# A nanobody interface with ribosomal RNA small subunit methyltransferase G

A loop proline lay at the heart of the modelled binding site on ribosomal RNA small subunit methyltransferase G from *Methylorubrum populi*. All three complementarity-determining regions (CDRs) of the starting nanobody touched it.

Target sequence: MSTDLRSRVLTEHNVSRETAQALDLYVAQLTRWQTVKNLVGPATLSEVWQRHVADALQLLTIAPEARRWLDLGSGAGIPGLILAIAGRGRSGFHVELVESNARKCAFLSETARLTGAPVTVHNARIEAVIGHRSGIDIVCARALAPLTQLLAWSEPLLTSGTVGLFPKGRDAAAELTEAEDAWTFTRDLIPSRTDSQARIVRVTSLSRVDP

Starting nanobody: EVQLVESGGGLVQPGGSLRLSCAASGRTSDILIMAWYRQAPGKGRELVAGITVVGGTEYADSVKGRFTISRDNAKNTLYLQMNSLRPEDTAVYYCAALSRGGNYYGFSDESTYNYWGQGTLVTVSS

Backbone model:
Amino acid sequence: MSTDLRSRVLTEHNVSRETAQALDLYVAQLTRWQTVKNLVGPATLSEVWQRHVADALQLLTIAPEARRWLDLGSGAGIPGLILAIAGRGRSGFHVELVESNARKCAFLSETARLTGAPVTVHNARIEAVIGHRSGIDIVCARALAPLTQLLAWSEPLLTSGTVGLFPKGRDAAAELTEAEDAWTFTRDLIPSRTDSQARIVRVTSLSRVDP
Amino acid sequence: EVQLVESGGGLVQPGGSLRLSCAASGRTSDILIMAWYRQAPGKGRELVAGITVVGGTEYADSVKGRFTISRDNAKNTLYLQMNSLRPEDTAVYYCAALSRGGNYYGFSDESTYNYWGQGTLVTVSS
């Protein structure tokens, strides 16, 4: 564990001592569960503060007014559980986590309880949950699927005023081009603070391209 | 658990065509993307083409305009139509899939795929 990386991330994001302690519990839980279930890439655990915690926290800076979030394919809770931990002092802040793997859901639920994170964990396929949500400000996902698939799943929300925030690697521009074959959408590419090759794709409107 | 079985490989002359198939069985409703990879003698394995369940595609530059990836969701079968074949297309061709619960790192990243077929040989020779 890099104490220097932790301190830089906490300082850069103005993390309170209470929130820092909750994030420490998250990292400890992730480390413990990783020994029996691969929740993240093993090589990334030694840089957890930069590659997971900071990567999630930057989304709060991008969407400071958002209170209701939906995280698709939550996995180890990146970004959704980390956002919930960091946002728990904000009035009305809540993150819905969608994850179909029962063991990953168990990690999410236990860690949310220990950290006091305001979440609901849906042990379900995305398709079973997405059409029953209202009042969602932001839908997000990381390392889940190509952008065209994320838009297809998120369509009911993105056409109803929800904003998409999708962290992507160096191939973000190519994924946008592919998605434009099926969709017309308003989007921005936001430089990632954690990786100069990465972008956060923000989607603010969506409609199908007519055949 | 997903199982992938390729077929359709063989010997073809330059300029010829072949159609590869990959039959998926098991928990096929969990599949998010499928891809064709190839490995030429003495070389690493490389992406040929990938496709999502909603039809989005990506092709390696070396095959654009000559190869077409497609998927029959009802039959759970992936296809690769290979036209205008060249000797440098000679390789073992592999079917790969990402299912739910895995992580997506891009079509070109082998770590994306959690299921692989055993491969089918394509030889392009005069």
């Amino acid at each position: 564990m890099s104490t220097d990386l932790r301190s830089r991330v906490l300082t850069e994001h103005n993390v309170s001592r209470e929130t820092a302690q909750a994030l420490d519990l998250y990292v400890a839980q992730l480390t413990r569960w990783q020994t029996v279930k691969n929740l993240v890439g093993p090589a990334t655990l030694s840089e957890v503060w930069q590659r997971h915690v900071a990567d999630a926290l930057q989304l709060l800076t991008i969407a400071p007014e958002a209170r209701r979030w939906l995280d698709l394919g939550s996995g180890a809770g990146i970004p959704g559980l980390i956002l919930a931990i960091a946002g728990r002092g904000r009035s009305g802040f809540h993150v819905e986590l969608v994850e179909s793997n029962a063991r990953k859901c168990a990690f999410l639920s236990e860690t949310a309880r220990l950290t006091g994170a305001p979440v609901t964990v849906h042990n379900a396929r995305i398709e079973a949950v997405i059409g029953h949500r209202s009042g969602i400000d932001i839908v997000c996902a990381r390392a889940l699927a190509p952008l065209t698939q994320l838009l297809a799943w998120s369509e009911p929300l993105l056409t109803s005023g929800t904003v998409g925030l999708f962290p992507k690697g160096r191939d973000a521009a190519a994924e946008l081009t592919e998605a434009e074959d099926a969709w017309t959408f308003t989007r921005d590419l936001i430089p990632s603070r954690t990786d100069s090759q990465a972008r956060i794709v923000r989607v603010t409107s969506l409609s199908r391209v007519d055949p | 658990e997903v199982q992938l079985v390729e077929s359709g490989g063989g010997l073809v002359q330059p300029g010829g065509s072949l159609r590869l198939s990959c039959a998926a069985s098991g928990r096929t409703s969990d599949i998010l993307i499928m891809a064709w990879y190839r490995q030429a003698p003495g070389k690493g394995r490389e992406l040929v083409a990938g496709i999502t369940v909603v039809g989005g595609t990506e092709y390696a530059d070396s095959v654009k305009g000559r190869f077409t990836i497609s998927r029959d969701n009802a039959k759970n079968t992936l296809y690769l139509q290979m036209n205008s074949l060249r000797p440098e297309d000679t390789a073992v061709y592999y079917c790969a899939a990402l299912s739910r619960g895995g992580n997506y790192y891009g079509f070109s990243d082998e770590s994306t795929y959690n299921y692989w077929g055993q491969g089918t040989l394509v030889t392009v020779s005069s």

All structures were generated computationally, and the effects on binding were predicted from them rather than measured. Each design added a mutation to the template, meaning the best binder up to that point. Numbering is sequential along each chain and follows no antibody scheme.

## CDR2 and CDR3 around target P146

The first mutation, T52S, removed a methyl group from a CDR2 threonine that rested against target P146. The variant's predicted engagement with the target intensified, and it became the template. S52 only grazed target P146 and T148, so its contacts did not explain the gain.

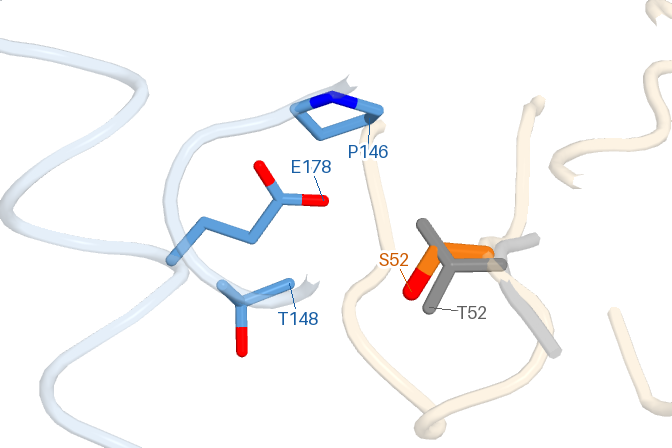
T52S is shown with the old side chain in gray, the new one in orange, and target P146, T148 and E178 in blue. Here and below, any dashes link polar atoms that lie close in one sampled model; only those that persist from model to model count as bonds in the text.

F107Y added a hydroxyl to a CDR3 ring that also lay on target P146. With it in place, predicted binding rose, and the mutation was kept. Y107 retained the proline contact while packing against and hydrogen bonding to target E178, which probably contributed to the gain. Binder Y104 and S108 also formed hydrogen bonds to target E175 and D171, respectively, and binder Y105 met target A143.

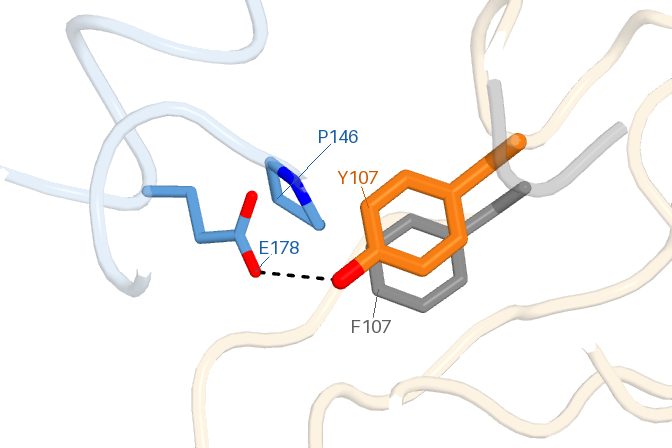
F107Y is shown beside target P146 and E178.

S52T restored the original threonine where serine lightly touched target P146, T148 and E178. Computationally, this binder bound comparably to the template, which kept S52. T52 packed on the proline again, amid contact gains and losses elsewhere. Serine's earlier advantage was therefore not evident once the binder carried Y107.

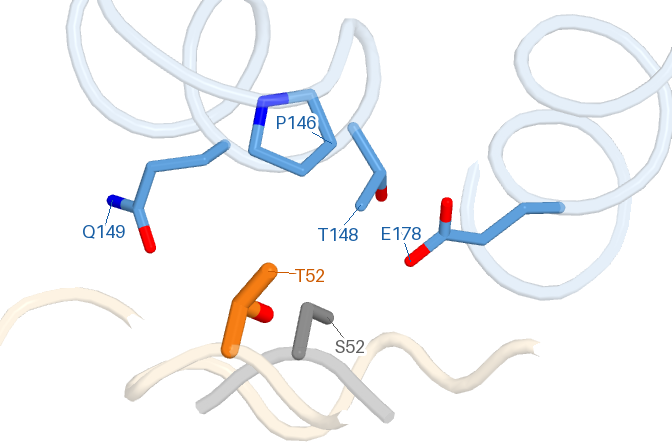
S52T is shown with target P146, T148, Q149 and E178.

## CDR2 against the target helices

V54K placed a positive charge where the binder's valine contacted target T148 and Q149. The variant's modelled grip was no tighter or looser than before, and valine stayed. K54 held only the T148 contact. Binder S52 gained a hydrogen bond to target E178 while CDR3 lost contacts, changes that may have offset each other.

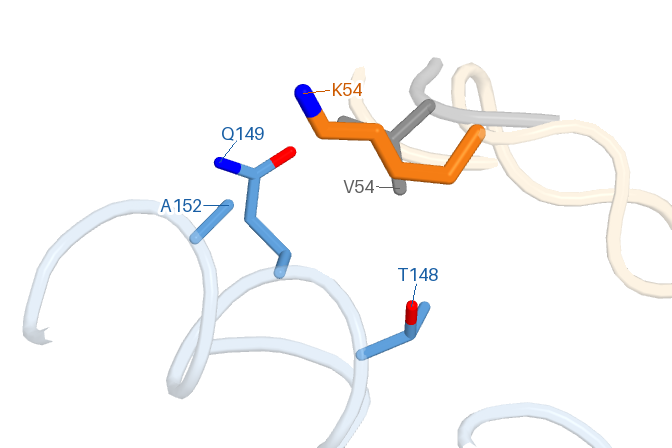
V54K is shown with target T148, Q149 and A152.

G56L put a bulky side chain on a CDR2 glycine that just reached target E178. When it was introduced, the predicted complex was far weaker, and the mutation was dropped. The binder could not be placed reliably, leaving no contacts to interpret. The loop may have needed glycine's small size or backbone freedom.

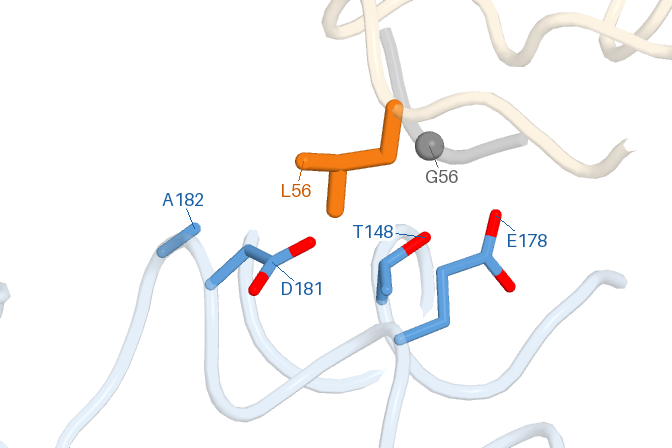
G56L is shown with target T148, E178, D181 and A182.

V54E brought a negative charge to the binder position facing target T148 and Q149. Predicted engagement remained steady, and the template was unchanged. E54 kept both contacts, reached target A152 and formed a salt bridge with target R208. The cost of desolvating the charge, or contacts lost in CDR3, may have cancelled any benefit.

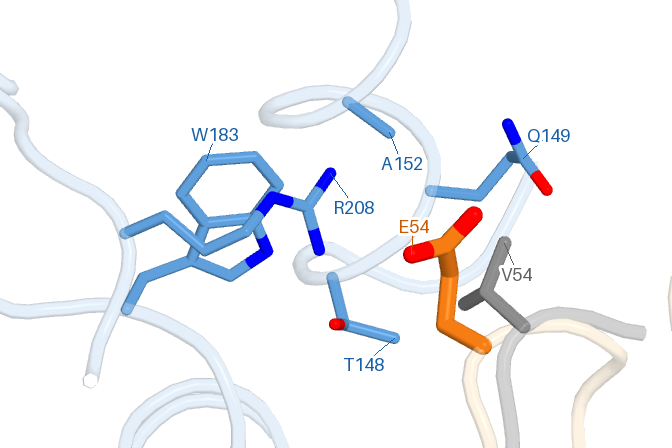
V54E is shown with target T148, Q149, A152, W183 and R208.

G56P replaced the binder glycine bordering target E178 with a rigid ring. With proline in place, computed binding fell, so glycine was retained. P56 packed against target T148 and E178, but CDR3 lost contacts, including that of Y107 with target P146, and binder E58 came near the like-charged target E178. Constraining the backbone may have shifted how the binder sat.

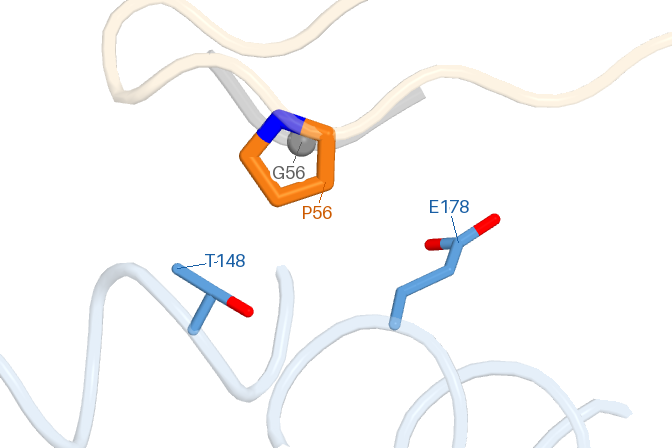
G56P is shown beside target T148 and E178.

V53Q substituted a longer, polar side chain for a CDR2 valine that brushed target Q149. Computationally, this binder compared favorably with the template and replaced it, carrying T52S+V53Q+F107Y forward. Q53 still only brushed Q149, and binder S108 lost its hydrogen bond to target D171. The contacts offered no explanation for the improvement.

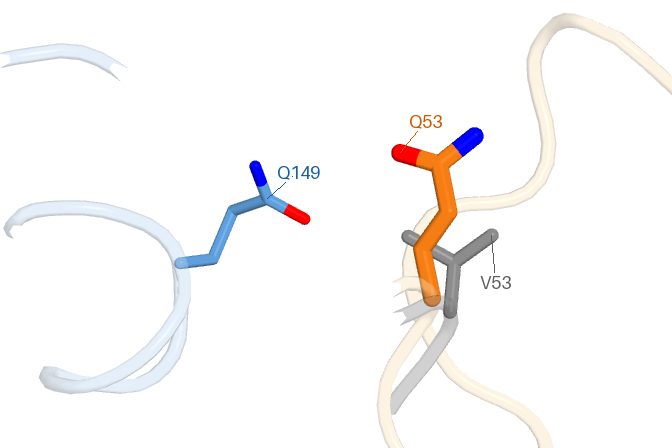
V53Q is shown beside target Q149.

## The target segment from A143 to Q149

Y104W enlarged a CDR3 residue that lay across target L144, A145, P146 and E175, hydrogen bonded to E175 and paired its backbone with that of target A143. The predicted grip was neither tighter nor looser, and tyrosine stayed. W104 reproduced all these interactions, although binder Y107 lost its packing on the proline. Either aromatic side chain apparently supplied a suitable flat face and hydrogen-bond donor.

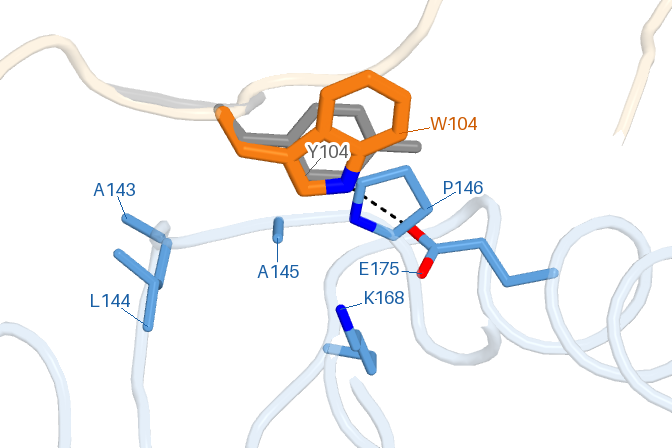
Y104W is shown with target A143, L144, A145, P146, K168 and E175.

N103P altered the neighboring CDR3 asparagine, which had only a glancing contact with target A143. When it was introduced, the modelled complex was about as tight as before, and the mutation was not adopted. P103 remained just as peripheral. Unlike binder position 56, this part of the backbone seemed to accommodate proline.

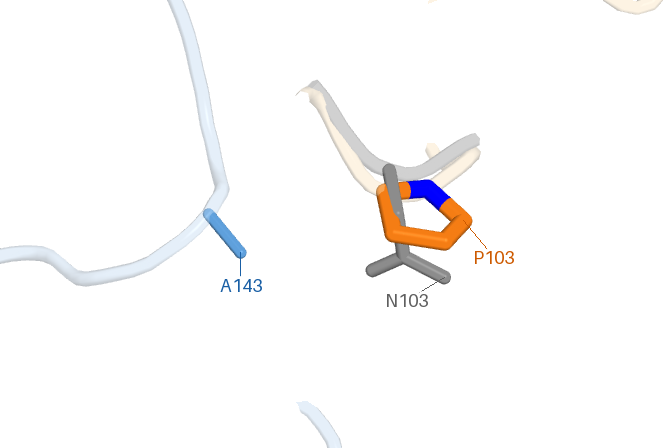
N103P is shown beside target A143.

V54L lengthened the hydrophobic CDR2 side chain resting on target T148 and Q149. Engagement was predicted to hold steady, so valine again remained. L54 kept both contacts, and binder S52 and Q53 gained hydrogen bonds while R100 and Y107 lost some packing. Together with the lysine and glutamate designs, this suggested a position tolerant of both added length and charge.

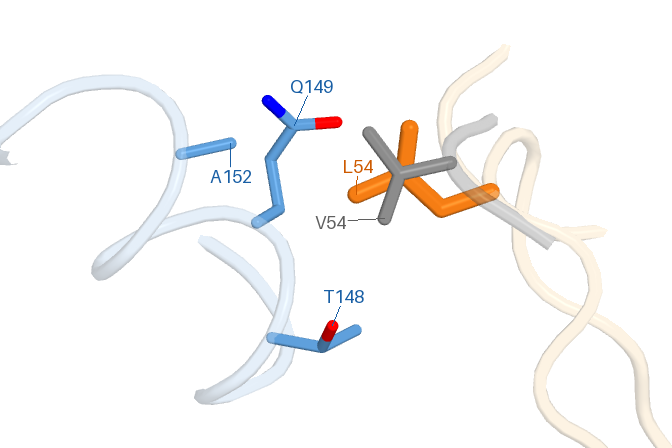
V54L is shown with target T148, Q149 and A152.

## Along CDR3 and the edge of CDR2

G101E added an acidic side chain to a CDR3 glycine that skimmed target K104. With it in place, predicted binding stayed level, and the template kept glycine. Binder E101 hydrogen bonded to target N101, and binder S108 regained its bond to target D171. These bonds may have done little more than replace bonds to water.

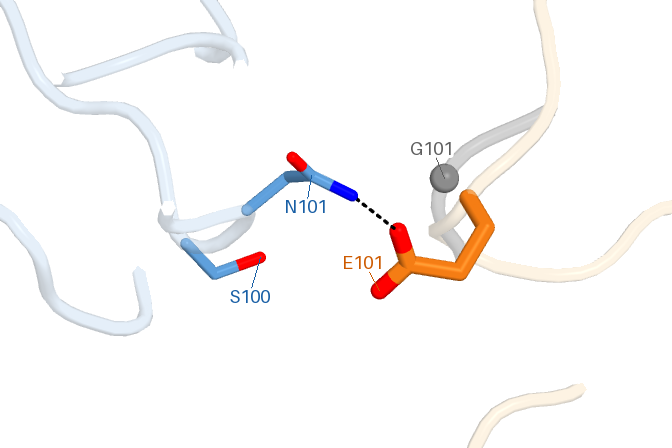
G101E is shown with target S100 and N101.

Y104I put a branched aliphatic residue in place of the binder tyrosine that covered target L144 to P146 and bonded to target A143 and E175. Computationally, this binder bound far less favorably than the template and was discarded. No dependable binding orientation emerged. Since tryptophan had been tolerated, the likely cause was loss of the broad aromatic face, its hydrogen-bond donor, or both.

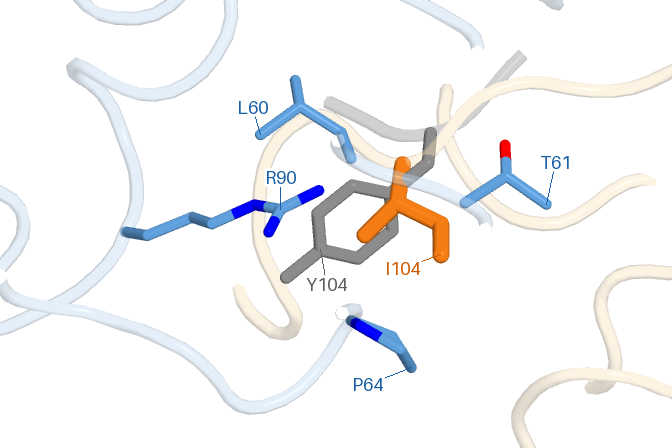
Y104I is shown with the old binder laid onto the new pose, alongside target L60, T61, P64 and R90.

G56V introduced branching at the CDR2 glycine, which in this template lightly touched target T148 and E178. The variant's predicted grip was far looser than before, and it was set aside. V56 packed on both residues, but binder V54 lost its contacts with target T148 and Q149, and binder Y104 lost its hydrogen bond to target E175. As with leucine and proline, limited room or a need for glycine's backbone geometry was a plausible cause.

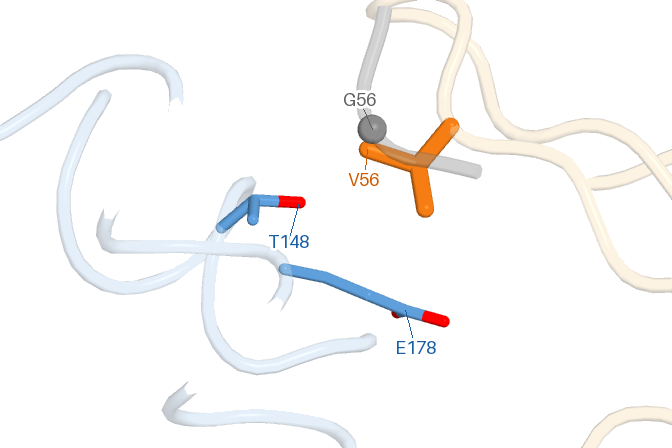
G56V is shown beside target T148 and E178.

## CDR3 at target R125 and E127

R100V shortened and neutralized a binder arginine that formed a salt bridge with target E127 and lay against the like-charged target R125. When it was introduced, the computed complex was weaker, and arginine was retained. V100 only grazed target S100 and R125. The salt bridge and packing had apparently outweighed any repulsion between the arginines.

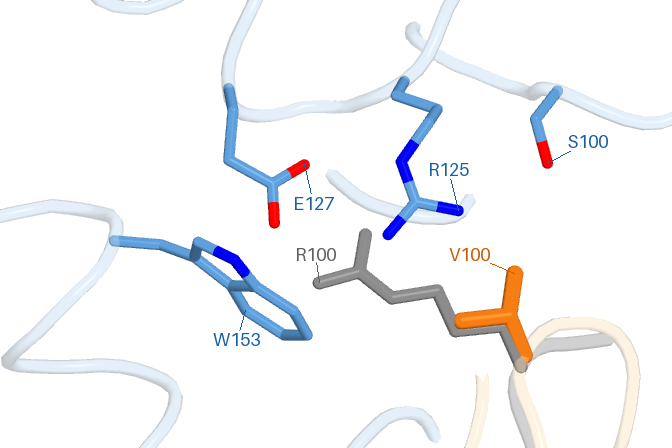
R100V is shown with target S100, R125, E127 and W153.

R100P exchanged the same arginine, the partner of target R125 and E127, for proline. Predicted engagement faded sharply, and the template stood. P100 made no consistent contact with the target. Binder L32 moved from target W153 to A145 and Q149, and binder V54 lost its packing. Beyond removing the salt bridge, proline may have distorted CDR3, which would explain a larger loss than with valine.

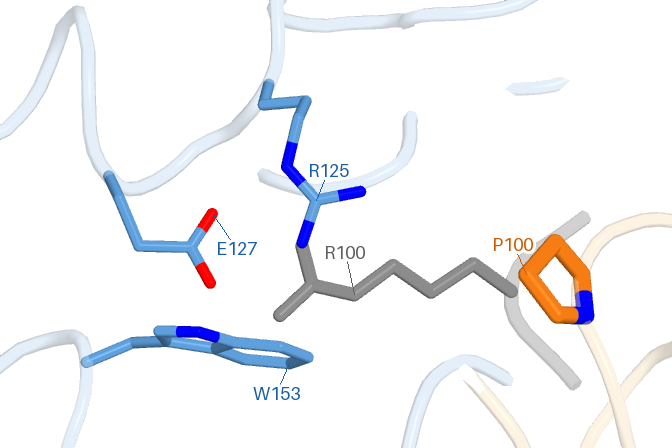
R100P is shown with target R125, E127 and W153.

## The whole interface

The best design carried T52S+V53Q+F107Y. It was predicted to bind far better than the starting nanobody, although confidence in its modelled interface was moderate.

Final nanobody: EVQLVESGGGLVQPGGSLRLSCAASGRTSDILIMAWYRQAPGKGRELVAGISQVGGTEYADSVKGRFTISRDNAKNTLYLQMNSLRPEDTAVYYCAALSRGGNYYGYSDESTYNYWGQGTLVTVSS

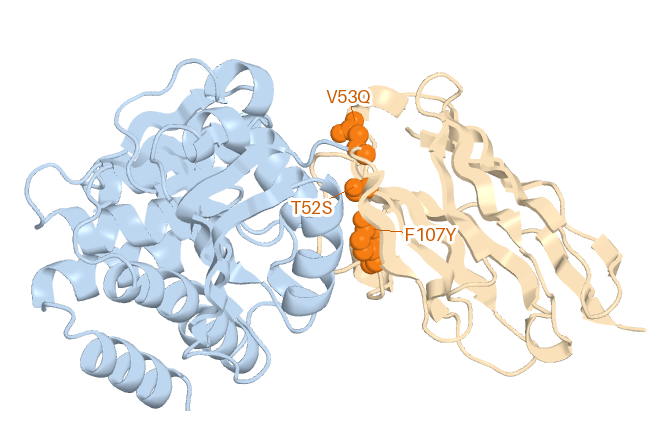
The final complex is shown with the target in pale blue, the binder in pale orange, and side chains that differ from the start as orange spheres.

The predictions favored a binder that surrounded target P146 with aromatic side chains able to hydrogen bond to nearby glutamates: tyrosine or tryptophan at position 104 for target E175, and tyrosine at 107 for target E178. They also favored arginine at binder position 100, paired with target E127, and glycine at 56. Binder D30, L32 and I33 contacted target R125, W153 and P146, respectively, but were never varied.

In CDR2, glutamine was preferred to valine at 53 for unclear reasons, and serine's advantage at 52 appeared to depend on context. Binder positions 54, 101 and 103 accepted the mutations tried without predicted gain, even when new polar contacts formed. The changes to avoid, according to the predictions, were adding a side chain at 56, replacing the ring at 104 with an aliphatic group, and giving up the arginine at 100, especially for proline.